# Fitting a nanobody to an Ohtaekwangia SmpA / OmlA family protein

One lysine on the target, a SmpA / OmlA family protein from Ohtaekwangia, meets the starting nanobody through a salt bridge, side-chain packing and a backbone hydrogen bond. All structures and binding outcomes here are computed predictions, not measurements.

Target sequence: MRSFNWYSVLIILLIFTSCRKSVPELKDIEVQSWMNDRNGCSGTRTATIDALKEQKRNFLGLSEMEIVQVFGKPDRNELYKRNQKFFYYYLQPAPECPTHTDNALRLAIRFNAVGLAKEISIE

Starting nanobody: QVQLVESGGGLVQPGGSLRLSCAASGIDYDFNLAGWYRQAPGKQRELVARSLSTGYTSYADSVKGRFTISRDNDKSTVYLQMNSLKPEDTAVYYCNIDWNEDGSDELNDSWGQGTQVTVSS

The two are predicted to dock like this:
């Protein structure tokens, strides 16, 4: 009679050690194409505005590096008062695009002094 | 309006365990971010653990594998299970809960008054 299957115990332990949830991901958006539309010049990001409005709150509380993991490098990175910071991603063509939009909409992410996203707006 | 009450601190020997609790009242919403911070004398307040409403959790490198954040949304309570405690974990521990009202782009936040954890032989 086989008493104990040590491999079954190891498999169970490995499953339990994988309890970590991943960083939230963008849904219904082709992420690589979104990241590649730097400064919003190609209109790829513009087409995602409604999808972003529905899901941007999922990214509150993420660190700067986690935001970069989700959205890529920001188009603009600006210091703000009290050791805070803004990331900006153009959602419509920025001024440096061959054809730009006046007052182009941007995704704006404010990080507090400890580097956590506390505000996410489309402005 | 929103009040946070931390509990579970105390004196413990190295290698011991404590479970901190943070009970929130006055919140009618699920909270987006729950966090535990700590501040040792003469040091800056540092983030120890985060729990997002999406189920994502993250920890400071100094506590990974030893501390576990969890939440009970039905009781509006956040927990920090602290195992294998070390003298360098000695600090005042603060609960922080962030939420946003419907339609808001910015988190509102609330802080507790803190609970002392002392790890000493």
């Amino acid at each position: 009679m086989r008493s104990f299957n040590w491999y079954s115990v190891l498999i169970i332990l490995l499953i339990f050690t994988s309890c970590r949830k991943s960083v939230p991901e963008l849904k219904d958006i082709e992420v690589q194409s979104w990241m590649n539309d730097r400064n919003g010049c190609s209109g790829t990001r513009t087409a995602t505005i409604d999808a972003l409005k529905e899901q941007k709150r999922n990214f509150l509380g993420l660190s700067e590096m986690e935001i970069v993991q989700v959205f890529g490098k920001p188009d603009r990175n600006e210091l703000y008062k009290r050791n805070q910071k803004f990331f900006y991603y153009y959602l419509q063509p920025a001024p440096e695009c061959p054809t730009h939009t006046d007052n182009a909409l941007r995704l704006a992410i404010r990080f507090n002094a400890v580097g956590l996203a506390k505000e996410i707006s489309i402005e | 309006q929103v009040q946070l009450v931390e509990s579970g601190g105390g004196l413990v020997q190295p290698g011991g365990s404590l479970r901190l609790s943070c009970a929130a009242s006055g919140i009618d919403y699920d909270f987006n971010l729950a966090g535990w911070y700590r501040q040792a004398p003469g040091k800056q307040r540092e983030l120890v653990a985060r729990s997002l409403s999406t189920g994502y959790t993250s920890y400071a490198d100094s506590v990974k594998g030893r501390f576990t954040i969890s939440r009970d949304n039905d009781k509006s309570t956040v927990y920090l299970q602290m195992n294998s405690l070390k003298p360098e974990d000695t600090a005042v521990y603060y609960c922080n809960i962030d939420w946003n009202e419907d339609g808001s782009d910015e988190l509102n936040d609330s802080w507790g008054q803190g609970t002392q954890v002392t790890v000493s032989s």

That lysine is Lys118, on a strand of the target. Numbering runs sequentially along each chain, not by an antibody scheme. Each variant is made from the incumbent, the best design so far, and compared with it.

## 1. N100H

Is binding preserved, improved, or reduced following N100H?

Prediction: Preserved. In the binder's CDR3, Asn100 only grazes target Arg57 and Leu60. Histidine rests against Arg57 to no evident advantage, so the starting design stays.

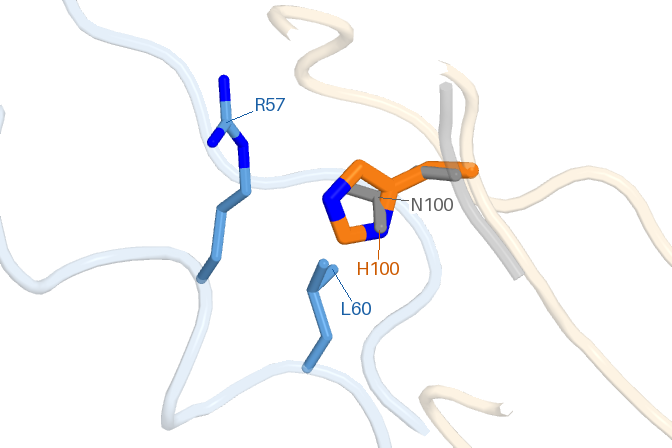
N100H beside target Arg57 and Leu60, with the old side chain gray, the new one orange and target residues blue. Throughout, dashed lines are the polar contacts of just the one model drawn; the text counts only contacts that most of the models share.

## 2. G55D + Y56W

Is G55D + Y56W likely to strengthen binding?

Prediction: No, it probably weakens it greatly. In CDR2, Gly55 brushes target Lys21, while Tyr56 lies against target Ser22, Val23, Pro24 and Leu62 and hydrogen-bonds to Glu66. The variant has no reliable pose. Tryptophan's bulk and missing hydroxyl may be responsible, but so may the aspartate.

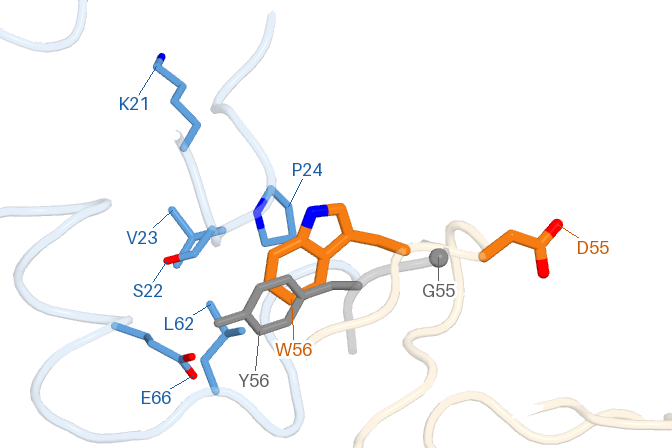
G55D + Y56W with target Lys21, Ser22, Val23, Pro24, Leu62 and Glu66.

## 3. G55N + S58I

Is the G55N + S58I variant a poorer binder than the incumbent?

Prediction: Yes, a poorer binder. Gly55 and Ser58 of CDR2 only skim target Lys21 and Glu66, respectively. The variant cannot be placed confidently, and such faint contacts do not explain why.

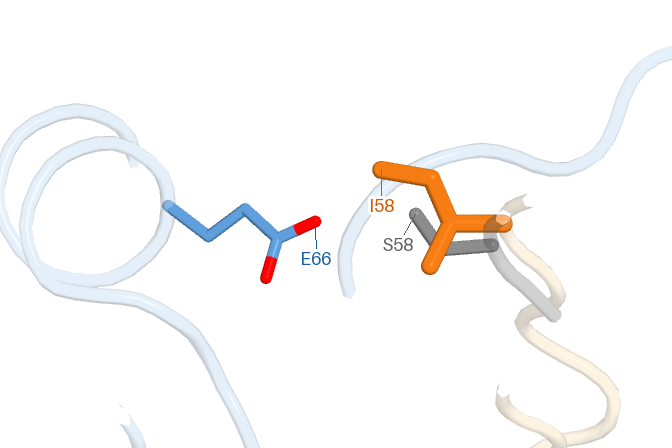
S58I beside target Glu66.

## 4. G55Y + N100E

How does G55Y + N100E stack up against the incumbent on binding?

Prediction: Far behind it. Binder Gly55 starts near target Lys21, and binder Asn100 near target Arg57 and Leu60; afterward, no dependable pose emerges. CDR2 may need glycine's backbone freedom, though the glutamate could also contribute.

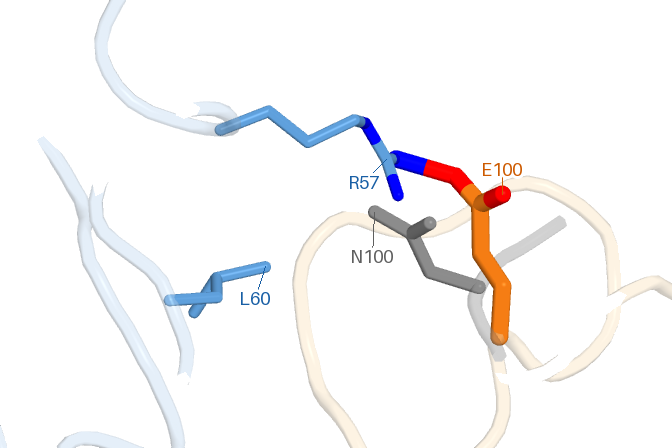
N100E beside target Arg57 and Leu60.

## 5. L107F

Might the L107F variant be expected to bind more poorly?

Prediction: Yes, poorer binding is expected. Leu107 of CDR3 nestles against target Leu60 and Lys118 and pairs its backbone with that lysine's. Phenylalanine leaves the pose uncertain, suggesting that a flat ring fits less well than a branched chain.

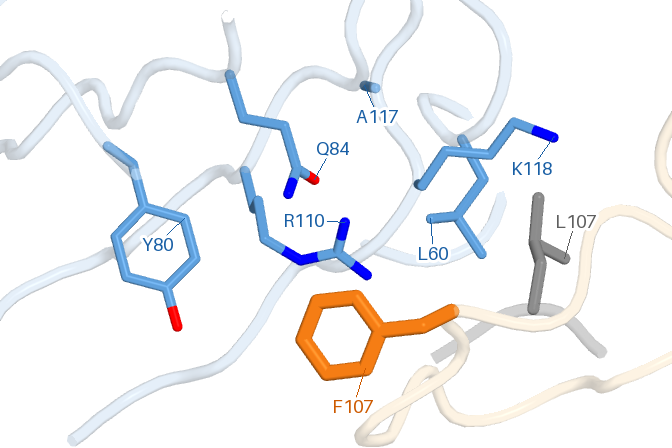
L107F laid onto the earlier pose, with target residues including Leu60, Ala117 and Lys118.

## 6. D102Q

Does D102Q improve or worsen binding?

Prediction: Neither; it looks neutral. Asp102 of CDR3 hardly reaches target Arg57, and glutamine makes no lasting contact. The charge seems to matter little in this design, and the mutation is not kept.

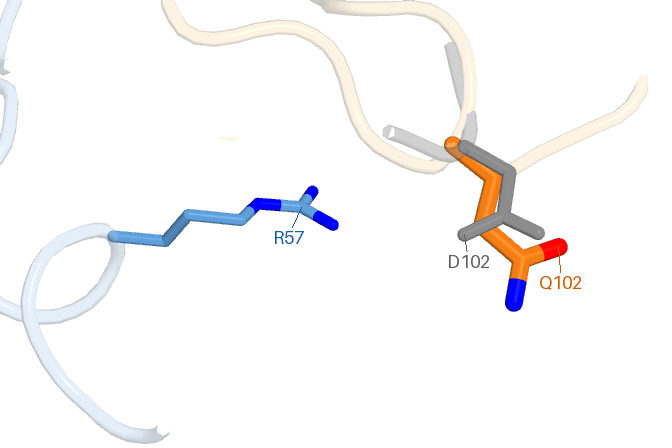
D102Q beside target Arg57.

## 7. L33S + D105G

Is binding preserved, improved, or reduced following L33S + D105G?

Prediction: Reduced. Leu33 of CDR1 covers target Gly61. Asp105 of CDR3 forms a salt bridge with target Lys56 and lies along Ile120 and Ser121, bonding backbone to backbone with Ile120. The variant lacks a trustworthy pose, and either shortened side chain could be the cause.

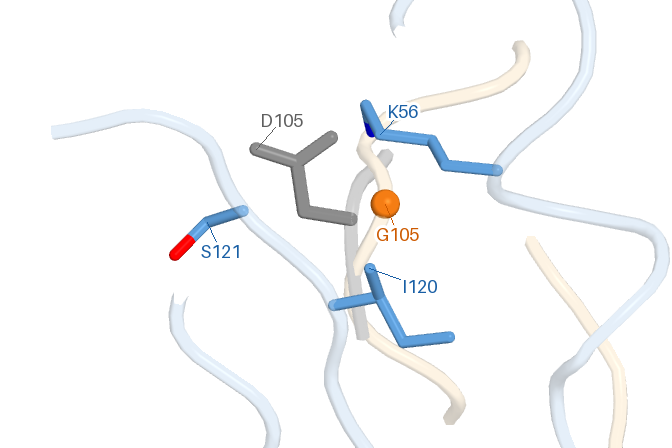
D105G with target Lys56, Ile120 and Ser121.

## 8. N100V + S104E

Is N100V + S104E likely to strengthen binding?

Prediction: Yes, likely by a large margin. Both original CDR3 residues make only glancing contacts. Now Val100 presses on target Arg57 and Leu60, and Glu104 makes a backbone hydrogen bond to Arg57. That arginine also gains a backbone hydrogen bond from binder Glu101 and a salt bridge with binder Asp102, although binder Leu52 loses target Gly61.

Valine plausibly suits the leucine and the arginine's hydrocarbon stem, helping the loop settle, but neither mutation is tested alone. This variant becomes the incumbent.

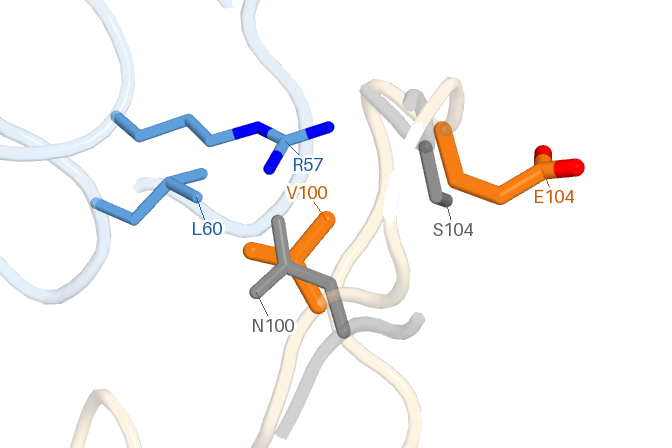
N100V + S104E with target Arg57 and Leu60.

## 9. Y59F + G103P

Is the Y59F + G103P variant a poorer binder than the incumbent?

Prediction: Yes, a far poorer one. Neither ring at CDR2 position 59 holds the target, and proline loses the light touch of binder Gly103 on target Arg57. The pose shifts, undoing Val100's packing and Glu101's hydrogen bond in CDR3. Proline's rigidity may distort that loop.

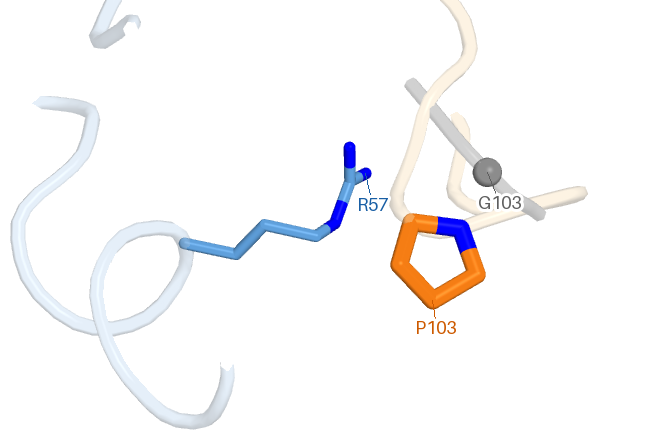
G103P near target Arg57, with the old binder laid onto the new pose.

## 10. S53T

How does S53T stack up against the incumbent on binding?

Prediction: Behind it. Neither serine nor threonine at this CDR2 position steadily touches the target, so the contacts leave the loss unexplained.

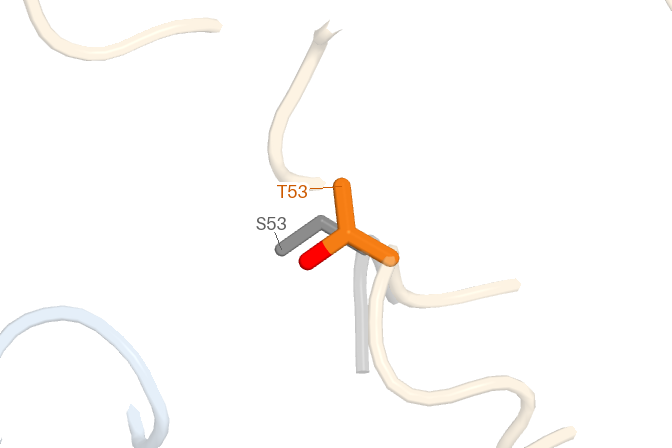
S53T, with no target residue close enough to draw.

## 11. Y56K

Might the Y56K variant be expected to bind more poorly?

Prediction: Yes, much poorer binding is expected. Lysine could in principle pair with target Glu66, yet no convincing pose results. Charge apparently cannot replace the binder tyrosine's ring, which spreads across target Val23, Pro24 and Leu62.

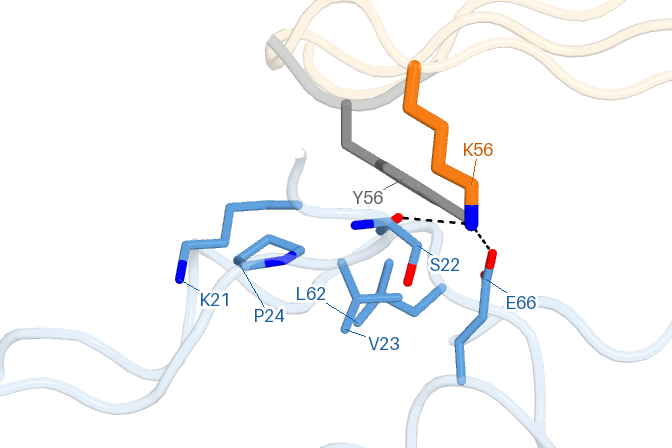
Y56K with target Lys21, Ser22, Val23, Pro24, Leu62 and Glu66.

## 12. D109E

Can you tell whether D109E improves or worsens binding?

Prediction: It improves it. Asp109 of CDR3 scarcely meets target Lys118, whereas glutamate forms a salt bridge with it. The extra methylene presumably brings the same charge within reach. This variant is the new incumbent.

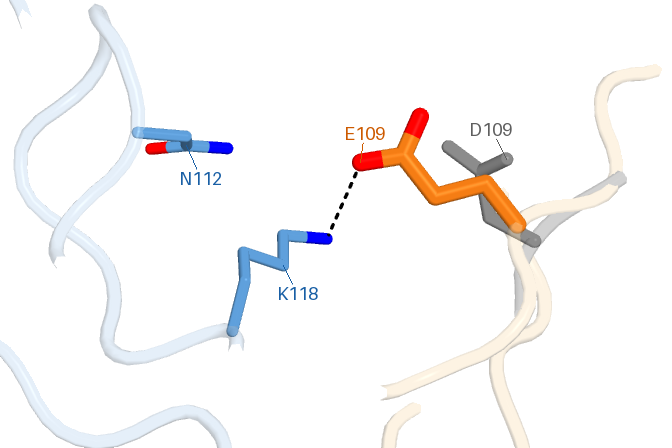
D109E with target Asn112 and Lys118.

## 13. D30E + N32L

Is binding preserved, improved, or reduced following D30E + N32L?

Prediction: Reduced. Neither CDR1 position has a steady contact beforehand, and afterward only Leu32 grazes target Leu60. Meanwhile binder Val100 loses Leu60, and binder Asp102 loses its bridge to target Arg57. The cost may therefore come indirectly, through CDR3.

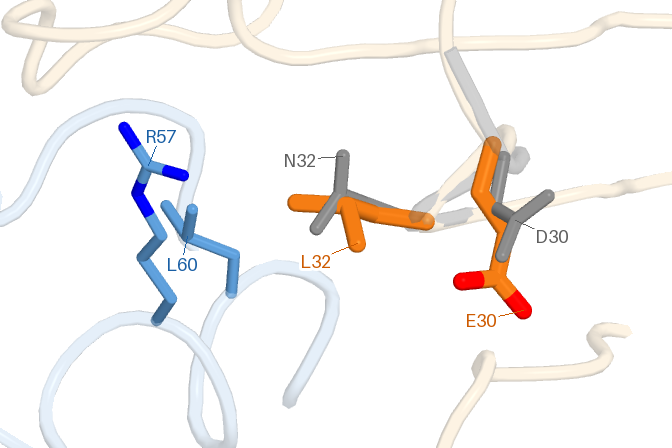
D30E + N32L with target Arg57 and Leu60.

## 14. N32D + Y56N

Is N32D + Y56N likely to strengthen binding?

Prediction: No, it probably weakens it sharply. Binder Asp32 gains a salt bridge to target Arg57 as binder Asp102 loses its own, and binder Val100 adds a backbone hydrogen bond there. In CDR2, Asn56 trades all the tyrosine's contacts for a hydrogen bond to the backbone of target Lys21. Binder Arg50 and Leu52 also come away from target Leu116 and Leu62, respectively. The new polar contacts seem a poor exchange for that packing.

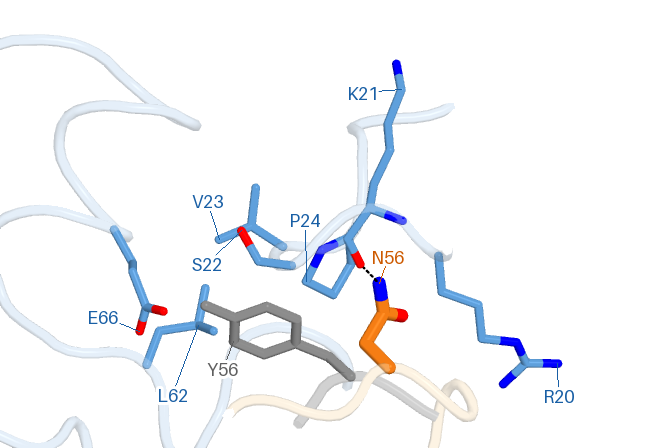
Y56N with target residues including Lys21, Pro24, Leu62 and Glu66.

## 15. F31I + V100L

Is the F31I + V100L variant a poorer binder than the incumbent?

Prediction: No, it is a better binder. CDR1 position 31 has no steady target contact either way, while binder Leu100 keeps valine's hold on target Arg57 and Leu60. Binder Leu52 regains target Gly61, but binder Asp102 and Glu109 lose their salt bridges. Leucine may fill the space better, though an indirect benefit from Ile31 is also possible. Both mutations carry forward.

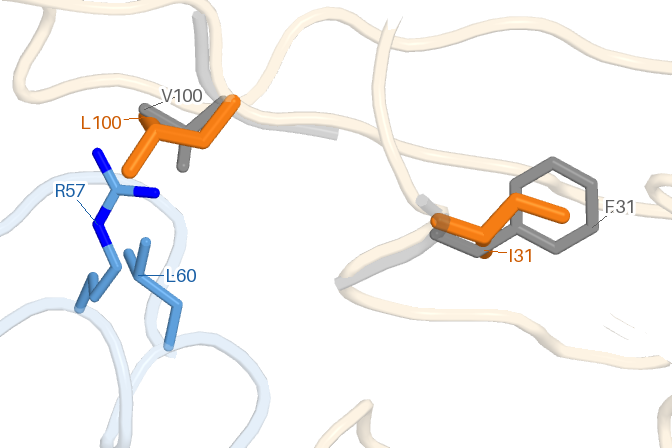
F31I + V100L with target Arg57 and Leu60.

## 16. L107Y

How does L107Y stack up against the incumbent on binding?

Prediction: Far behind it. Binder Tyr107 still leans on target Leu60 and Lys118, but the backbone hydrogen bond with Lys118 disappears. Binder Glu109 recovers its salt bridge without rescuing the result. As with phenylalanine, the ring may be too bulky to let the backbones pair.

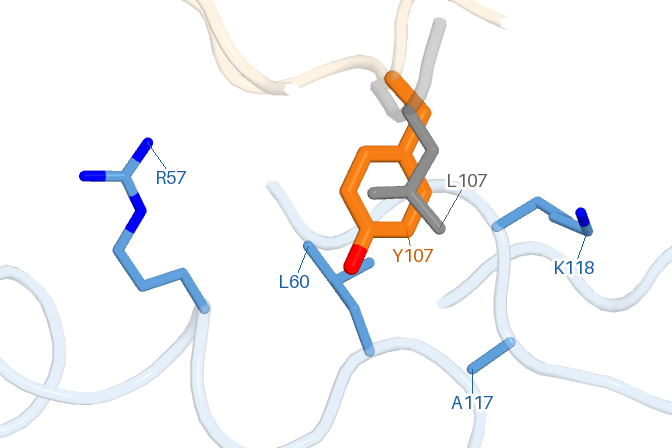
L107Y with target Arg57, Leu60, Ala117 and Lys118.

## 17. G55W + D105H

Might the G55W + D105H variant be expected to bind more poorly?

Prediction: Yes, poorer binding is expected. Binder Trp55, like glycine, merely brushes target Lys21. Binder His105 keeps the backbone bond to target Ile120 and lies against Glu119 and Ser121, but gives up packing on Ile120 and the salt bridge to target Lys56. The missing charge is a plausible cause, though tryptophan may share the blame.

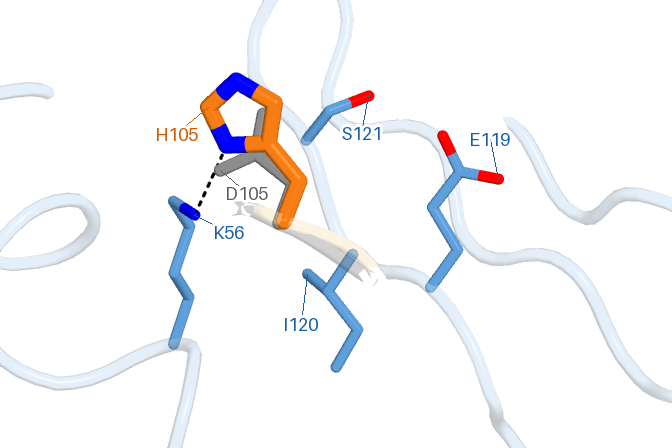
D105H with target Lys56, Glu119, Ile120 and Ser121.

## What does this target want from a binder?

The best design is variant 15, which carries F31I + N100L + S104E + D109E relative to the start. It has a confidently modelled interface and is predicted to bind far better than the starting nanobody.

Final nanobody: QVQLVESGGGLVQPGGSLRLSCAASGIDYDINLAGWYRQAPGKQRELVARSLSTGYTSYADSVKGRFTISRDNDKSTVYLQMNSLKPEDTAVYYCNIDWLEDGEDELNESWGQGTQVTVSS

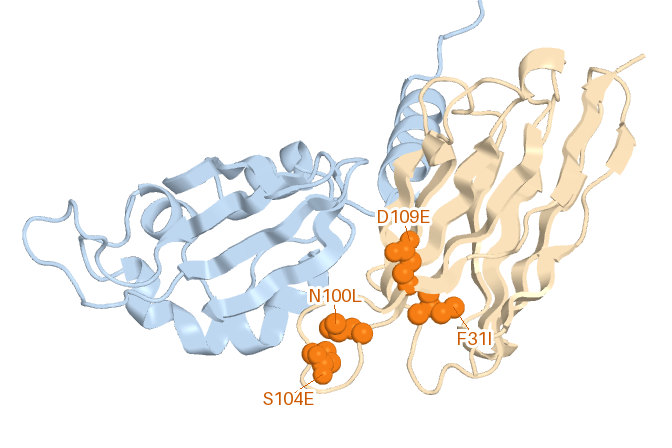
The final complex, with the target pale blue, the binder pale orange and side chains that differ from the start as orange spheres.

In CDR2, the predictions favor Tyr56, with its ring against target Val23, Pro24 and Leu62 and a hydrogen bond to Glu66. Binder Arg50 also pairs with Glu66, while binder Leu33, Leu47 and Leu52 cover the target's Gly61 and Leu116 region.

In CDR3, they favor an aliphatic residue at position 100 against target Arg57 and Leu60, and leucine at 107, with backbone pairing along the target strand. The binder's acidic Asp98, Asp105 and Glu106 meet target Lys118, Lys56 and Arg110, respectively. Binder Glu109 helps when introduced, although its salt bridge is absent from the final model.

The predictions discourage replacing binder Tyr56 or putting an aromatic ring at 107, and even the conservative S53T fares worse. Replacing binder Gly55 or Asp105, or placing proline at 103, also looks unfavorable, though that evidence comes only from paired mutations. Overall, they favor close packing and backbone pairing over extra salt bridges gained at their expense.